A tyrosine on a β-strand stands at the center of this site on the target, a nuclear transport factor 2 family protein. The binder is a helical minibinder of 67 residues. All structures and binding effects here are computed rather than measured, so read each as a prediction.

Target sequence: MNRRTLLSSLACLLLIPSCKDMTQGKGLADTAIVDFHKKFNEQKFKDIYAGSHADLKAAAKEEEFLNLLDAVHRKLGKQVKSTDATWRVNSFNFKTNVMVAQNTEFERGKGTETFTYRVSDGKAILVSYYINSSDMMLK

Starting binder: SAYAEFKAFFGETAEKDPDLSRLMEQARETQERIDAAGGQDPDALLALNELFRKYLLAFVKFERENS

Co-folded model of the target and the binder:
């Protein structure tokens, strides 16, 4: 019986184990990004950090991570619309990371946000976040 | 590359601060490791993202101290 769902990813041709596993991980990441943006828009940065993976918490202190998201929100405003630019699934040592780069329109600017989620047990948990944006810089 | 794209947005500021310069150079070296592995080095891919995150944190602090 065929698994249904979103087909087509060129990356599936290079990763033989299962296109469905890659598509499922991407779908979980997409859902997590929607939740990320909802919390970001509500300035619930502490909730984003609290729900993040232990790897993110080991790499960044809470205050430092919150200060980054607060700076993005102050400079660019709320997220308005995002579209995928690229995504990639990487599995190594029984860990699956899904990277999603999105082109995001904010109230006061734009940027490319890059998320990495650890995917396991039907969940996507934030491992890293960064943004490329000319609108984040002082002139 | 991810490094080239990130540097295009933030590289000018890196020249003004030794901590930012150090992080950007580490990012360049990590990108070279990724390229040498044909993009198939998951540890280096995560390390690069961590360097970008650390850079952005330092960038926010740099802006406050120089505003």
């Amino acid at each position: 019986m065929n698994r249904r769902t979103l087909l087509s990813s060129l990356a599936c041709l290079l990763l033989i184990p299962s296109c469905k596993d890659m598509t499922q991980g991407k779908g979980l990441a997409d859902t997590a990004i929607v939740d990320f943006h909802k919390k970001f828009n509500e300035q619930k940065f502490k909730d984003i950090y609290a729900g993040s993976h232990a790897d993110l918490k080991a790499a960044a202190k809470e205050e430092e991570f919150l200060n980054l998201l607060d700076a993005v929100h102050r400079k660019l405003g709320k997220q308005v619309k995002s579209t995928d630019a690229t995504w990639r699934v990487n599995s190594f040592n029984f860990k699956t990371n899904v990277m999603v780069a999105q082109n995001t329109e904010f109230e006061r600017g734009k940027g490319t946000e890059t998320f990495t989620y650890r995917v396991s047990d039907g969940k996507a948990i934030l491992v890293s976040y960064y943004i490329n944006s000319s609108d984040m810089m002082l002139k | 590359s991810a490094y080239a794209e990130f540097k295009a947005f933030f590289g000018e500021t890196a020249e003004k601060d030794p901590d930012l310069s150090r992080l950007m150079e580490q990012a360049r070296e990590t990108q070279e490791r990724i390229d040498a592995a044909g993009g198939q080095d998951p540890d280096a891919l995560l390390a690069l993202n961590e360097l970008f995150r650390k850079y952005l944190l330092a960038f926010v602090k740099f802006e406050r101290e120089n505003s």

That tyrosine, target Tyr130, meets binder Phe6 from helix 1 and binder Asn49, Phe52 and Leu56 from helix 3. Each round changes the incumbent, the best design so far, and is judged against it. Changes carry forward only when the variant becomes the incumbent.

## Round 1: L56F

Q: How does binding shift, if at all, with L56F?

A: It is predicted to shift sharply downward. Binder Leu56 rests against target Leu68 and Tyr130, and with phenylalanine no reliable complex emerges. The rigid ring may fit poorly between them.

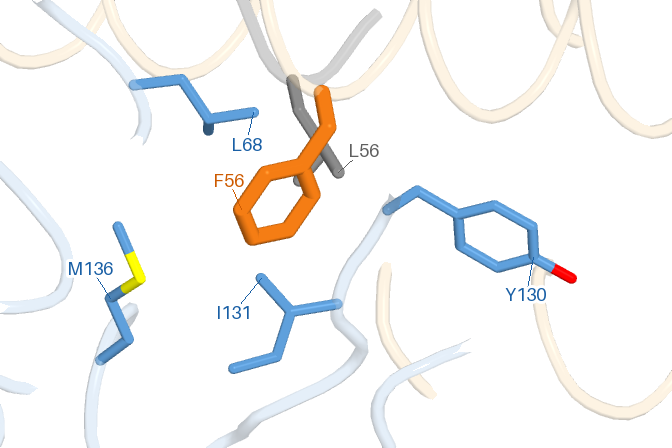
L56F near target Leu68 and Tyr130, with the old side chain gray, the new one orange and target residues blue. In every panel, a dashed line is a polar contact in that particular model; the discussion ignores those that don't recur across predictions.

## Round 2: F52L

Q: If the F52L variant were made, would it lose grip on the target?

A: Yes, its modelled grip loosens greatly. Binder Phe52 lies against target Tyr130, while the leucine variant cannot be placed with confidence. Contact between the two aromatic rings probably matters.

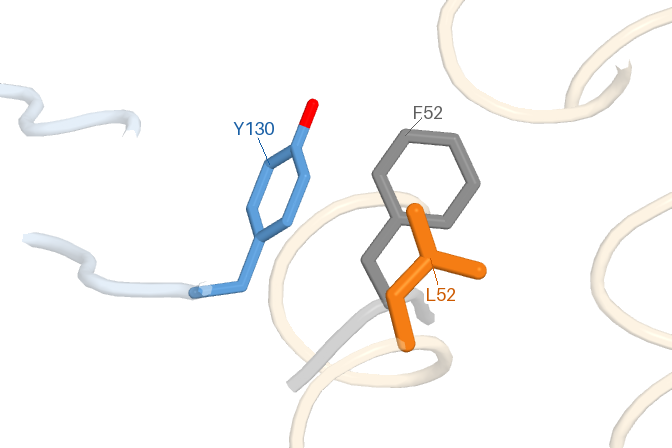
F52L beside target Tyr130.

## Round 3: E5Q

Q: Does E5Q tend to improve or spoil binding?

A: In the prediction, it seems to do neither. Glutamate and glutamine at this helix 1 position both just graze target Asn132, so the charge appears unimportant.

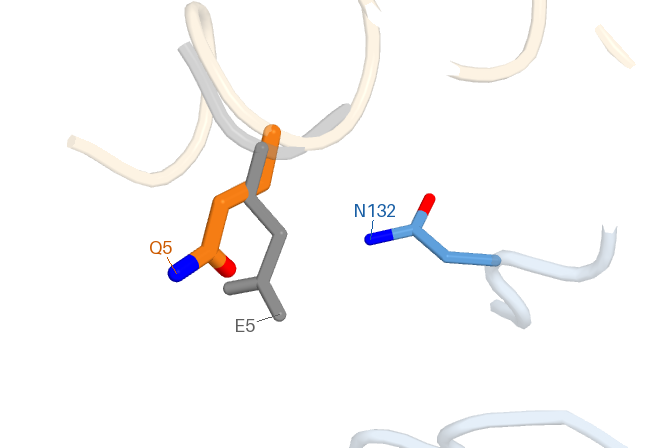
E5Q beside target Asn132.

## Round 4: L57V/E63I/R64S

Q: Is L57V/E63I/R64S worth making?

A: Probably not; binding is predicted to fall. On binder helix 3, Val57 keeps leucine's contact with target Glu64. Binder Ile63 trades a salt bridge to target Lys75 for packing against Ala71 and Met136. Binder Ser64 hydrogen-bonds to target Arg74, where arginine places like charges close together. The lost salt bridge may outweigh these gains, but the binder also sits differently, and no single change can be blamed.

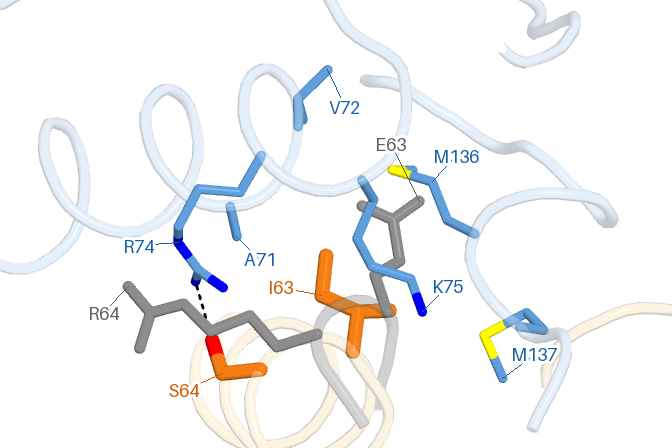
E63I and R64S near target Ala71, Arg74, Lys75 and Met136, with the old binder laid onto the new pose.

## Round 5: D43Y

Q: Which way, if either, does D43Y move binding?

A: Predicted binding hardly moves. Binder Asp43, on helix 3, has no lasting target contact, and tyrosine only brushes target Asn93, apparently too lightly to matter.

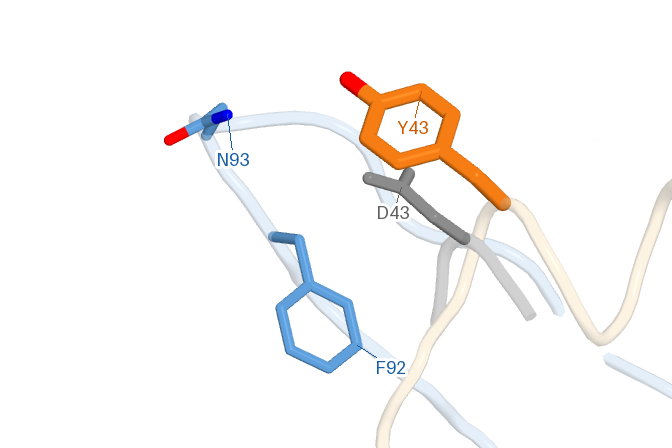
D43Y near target Phe92 and Asn93.

## Round 6: P42F

Q: Would P42F weaken the binder's hold?

A: No, its expected hold stays about the same. Binder Pro42, early in helix 3, touches target Phe92, whereas phenylalanine meets target Asn90 and Asn97. One contact patch seems to substitute for another.

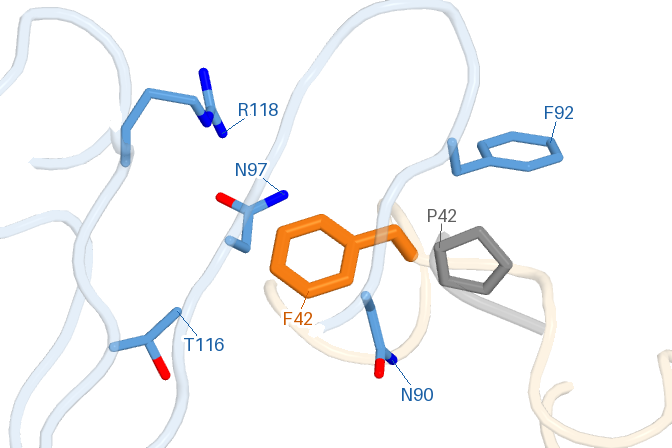
P42F near target Asn90, Phe92 and Asn97.

## Round 7: L56E

Q: Does L56E help or harm binding?

A: It harms predicted binding severely. No dependable bound arrangement remains once glutamate replaces the leucine against target Leu68 and Tyr130. Burying a charge on this nonpolar patch is probably costly.

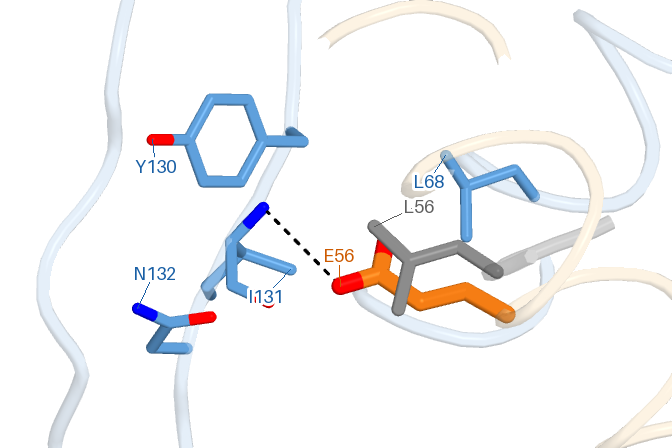
L56E near target Leu68, Tyr130 and Ile131.

## Round 8: N49T/L57H/F59M

Q: Would N49T/L57H/F59M pay off?

A: Probably not; a steep fall in binding is predicted. In the incumbent's helix 3, Asn49 hydrogen-bonds to target Thr116 and touches Tyr130, Leu57 meets target Glu64, and Phe59 meets target Met137. The variant has no trustworthy placement, and the effects of its changes cannot be separated.

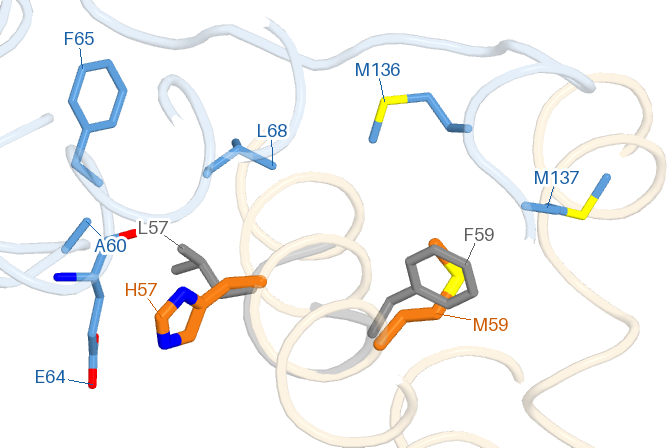
L57H and F59M near target Glu64 and Met137, with the variant laid onto the earlier design's pose.

## Round 9: F9I

Q: What shift in binding, if any, comes with F9I?

A: A large upward shift is predicted, and this variant becomes the incumbent. On helix 1, isoleucine touches target Asn132, Ser133 and Ser134, just as phenylalanine does. Nearby, binder Glu5 gains a backbone hydrogen bond to target Asn132, and binder Phe6 now reaches that residue too. The smaller side chain may let the helix settle closer.

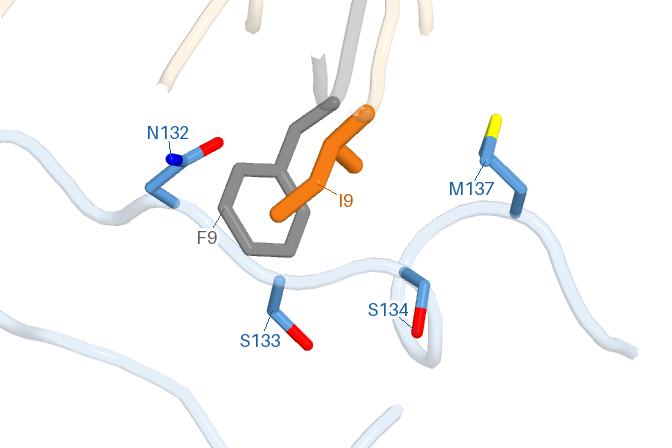
F9I near target Asn132, Ser133 and Ser134.

## Round 10: F10Y/D43E/E50I

Q: Would the binder lose grip with F10Y/D43E/E50I?

A: No, its predicted grip tightens, making this the incumbent. On helix 1, binder Tyr10 keeps phenylalanine's contact with target Met137 and adds hydrogen bonds to the backbone of target Ile131 and Ser133. On helix 3, binder Glu43 reaches target Phe92, while position 50 leaves target Ala59 and only skims Ser128.

Elsewhere, binder Leu45 and Leu46 gain contacts with target Arg88 and Phe92 respectively, and binder Arg53 hydrogen-bonds to target Ser128. The contacts gained in round 9 disappear, as does that of binder Ile9 with target Ser134. The tyrosine hydroxyl is a plausible contributor, but no variant isolates it.

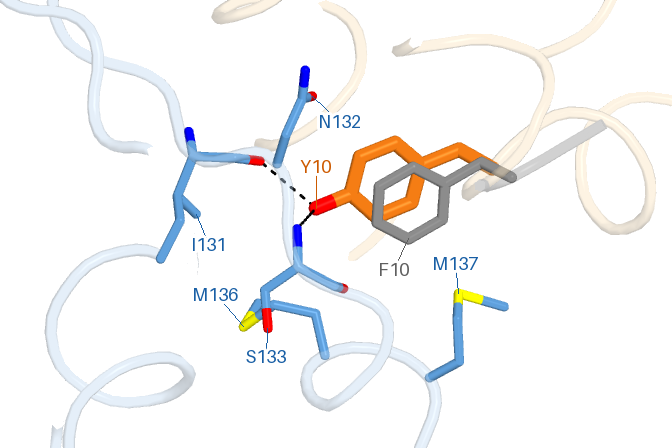
F10Y near target Ile131, Ser133 and Met137.

## Round 11: L45Q

Q: Is L45Q likely to improve binding or spoil it?

A: Neither, by the computed result. Binder Leu45, on helix 3, leans on target Arg88, while glutamine merely grazes target Met99. Binder Leu46 gains target Thr116, and binder Arg53 loses its bond to target Ser128. These differences may be minor or may cancel.

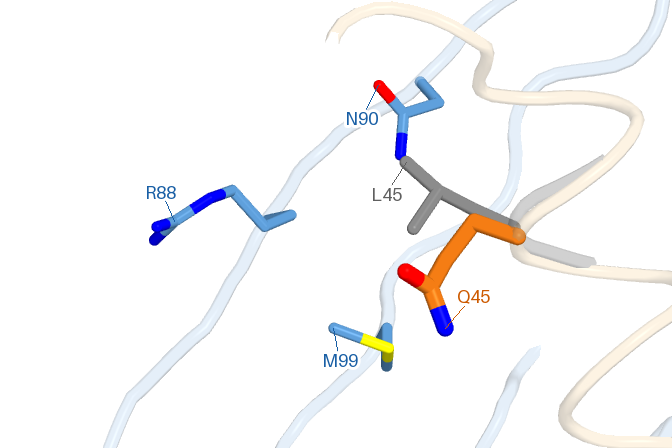
L45Q near target Arg88 and Met99.

## Round 12: L56V

Q: Is L56V a worthwhile change?

A: Probably not; binding is expected to drop. Binder Leu56 now spans target Leu68, Tyr130 and Ile131, but valine reaches only Leu68, and several contacts rearrange elsewhere. With phenylalanine and glutamate also faring poorly, this spot seems to favor leucine's length, shape and nonpolar character.

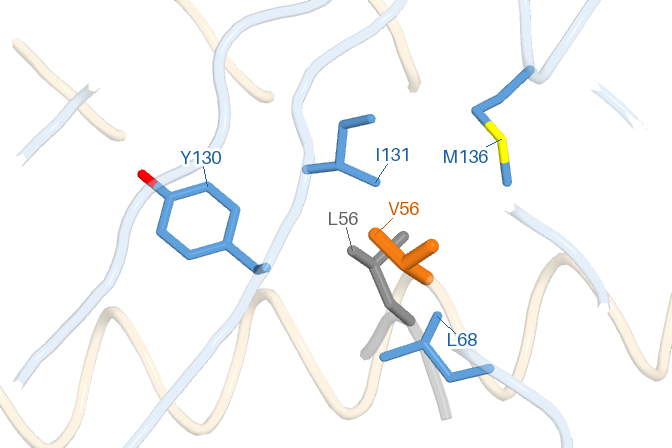
L56V near target Leu68, Tyr130 and Ile131.

## Round 13: R53M

Q: How does binding respond, if at all, to R53M?

A: Predicted binding rises, and the variant takes over as incumbent. Binder Arg53, on helix 3, lies against target Phe65 and Tyr129 and hydrogen-bonds to target Ser128 and the Val127 backbone. Methionine gives up those bonds but nestles among target Phe65, Ser128, Tyr129 and the target's own Leu56. Binder Lys54 also gains target Ala59, while binder Tyr10 loses contact with target Asn132. This largely nonpolar pocket probably prefers an uncharged occupant.

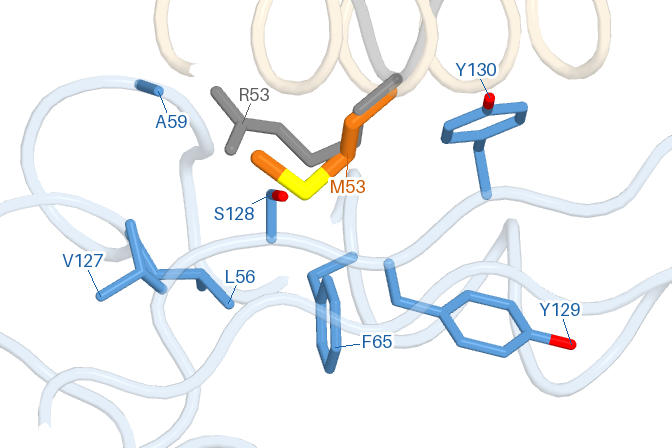
R53M near target Leu56, Phe65, Ser128 and Tyr129.

## Round 14: Y10R/N49L/R64P

Q: Would Y10R/N49L/R64P loosen the binder's hold?

A: Yes, its modelled hold loosens drastically. Binder Arg10 hydrogen-bonds to target Asn132 and the Ile131 backbone but loses Ser133 and Met137. Binder Leu49 touches target Met99 and Tyr130 but cannot make asparagine's bond to Thr116. Binder Pro64 drops arginine's contact with target Asn67 and may disturb the end of helix 3. Any of these could contribute.

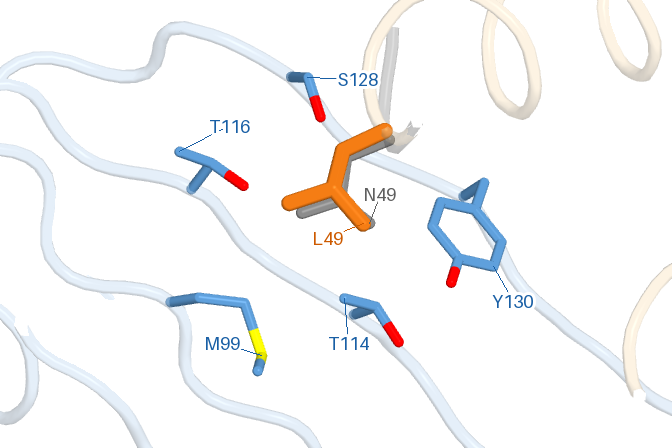
N49L near target Met99, Thr116 and Tyr130.

## Round 15: V60N

Q: Does the V60N substitution tend to strengthen binding or undermine it?

A: It seems to do neither in the model. Binder Val60, on helix 3, contacts target Asn67, Leu68 and Ala71. Asparagine instead hydrogen-bonds to the backbone of target Asn67, perhaps offsetting the lost packing.

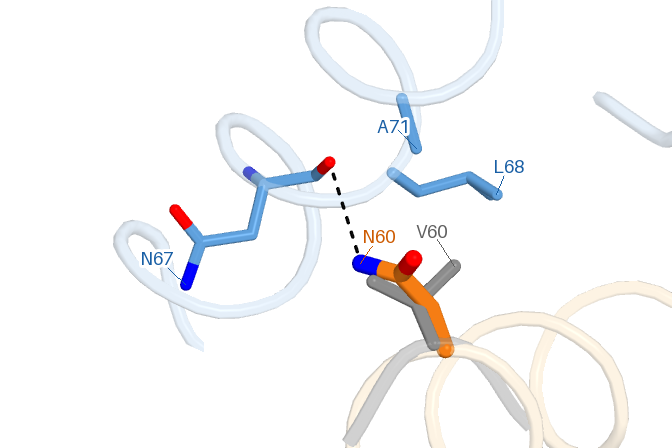
V60N near target Asn67, Leu68 and Ala71.

## Round 16: L46F

Q: Is there anything to gain from L46F?

A: Not for binding; little difference is expected. On helix 3, phenylalanine keeps leucine's contact with target Phe92 and adds target Asp55 and Val127, while binder Ile50 gains target Ala59. The contacts do not explain why the extra packing brings no benefit.

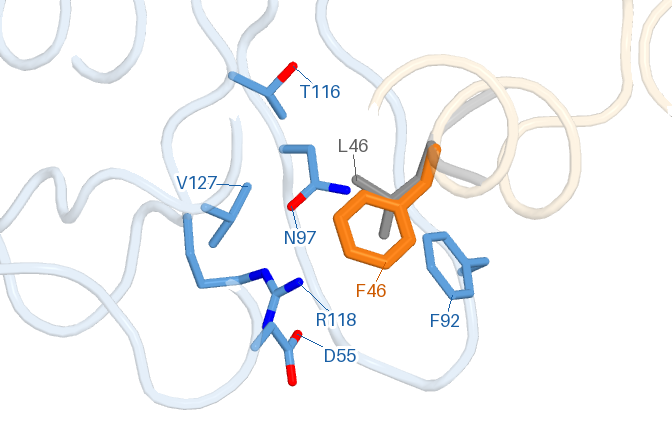
L46F near target Asp55, Phe92 and Val127.

## Round 17: L46V

Q: Does L46V shift binding in either direction?

A: No appreciable shift is predicted. Valine exchanges target Phe92 for Asn97 and Met99, while binder Leu45 and Ile50 pick up target Met99 and Val127 respectively. Position 46 appears to tolerate nonpolar side chains of varied size.

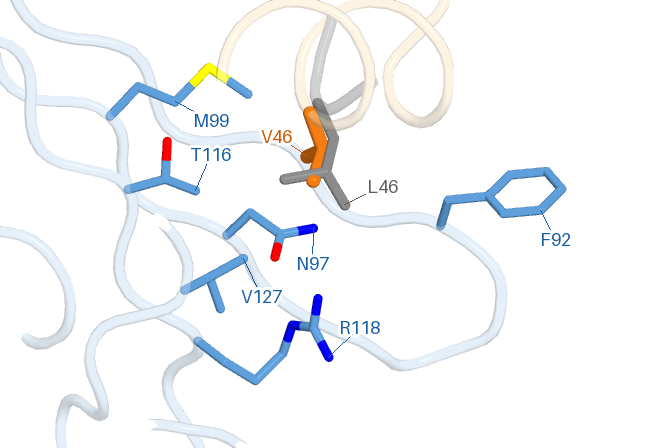
L46V near target Phe92, Asn97 and Met99.

## Round 18: E43L

Q: If E43L were made, would the grip slacken?

A: No, the computed grip stays much the same. Glutamate and leucine both rest on target Phe92, suggesting that charge matters little at binder position 43.

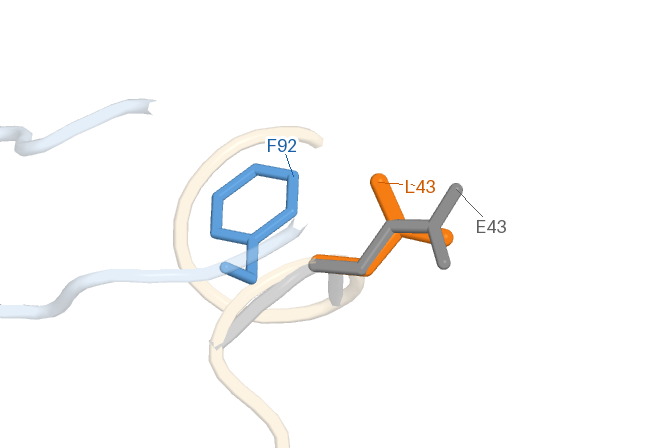
E43L beside target Phe92.

## What this target wants

The best design overall is the incumbent from round 13. It carries F9I/F10Y/D43E/E50I/R53M and is predicted to bind far better than the start.

Final binder: SAYAEFKAIYGETAEKDPDLSRLMEQARETQERIDAAGGQDPEALLALNILFMKYLLAFVKFERENS

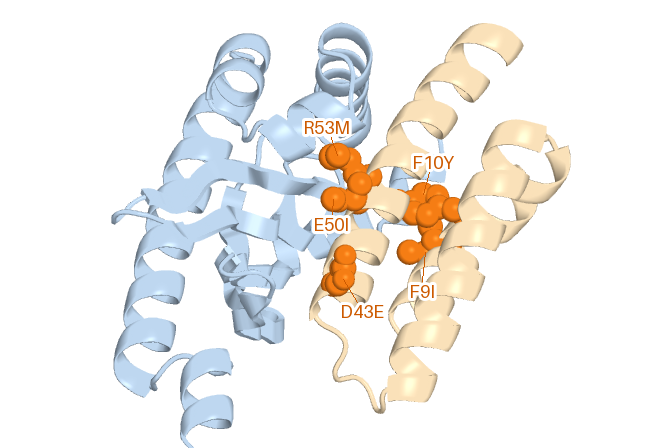
The final complex, with the target pale blue, the binder pale orange and side chains that differ from the start as orange spheres.

The predictions favor a closely fitted core around target Tyr130, with phenylalanine at binder position 52 and leucine at 56, plus methionine at 53 for the pocket by target Phe65. On binder helix 1, they strongly prefer isoleucine to phenylalanine at 9. Binder Tyr10 and Asn49, which supply hydrogen bonds, and binder Glu63, which pairs with target Lys75, also look worth keeping, though their evidence comes only from combined changes.

Binder positions 5, 42, 43, 45, 46 and 60 accept the single replacements tried with little predicted effect, so added contact alone does not promise a gain. The predictions argue against replacing the ring at 52 with leucine, and against a bulkier, shorter or charged side chain at 56.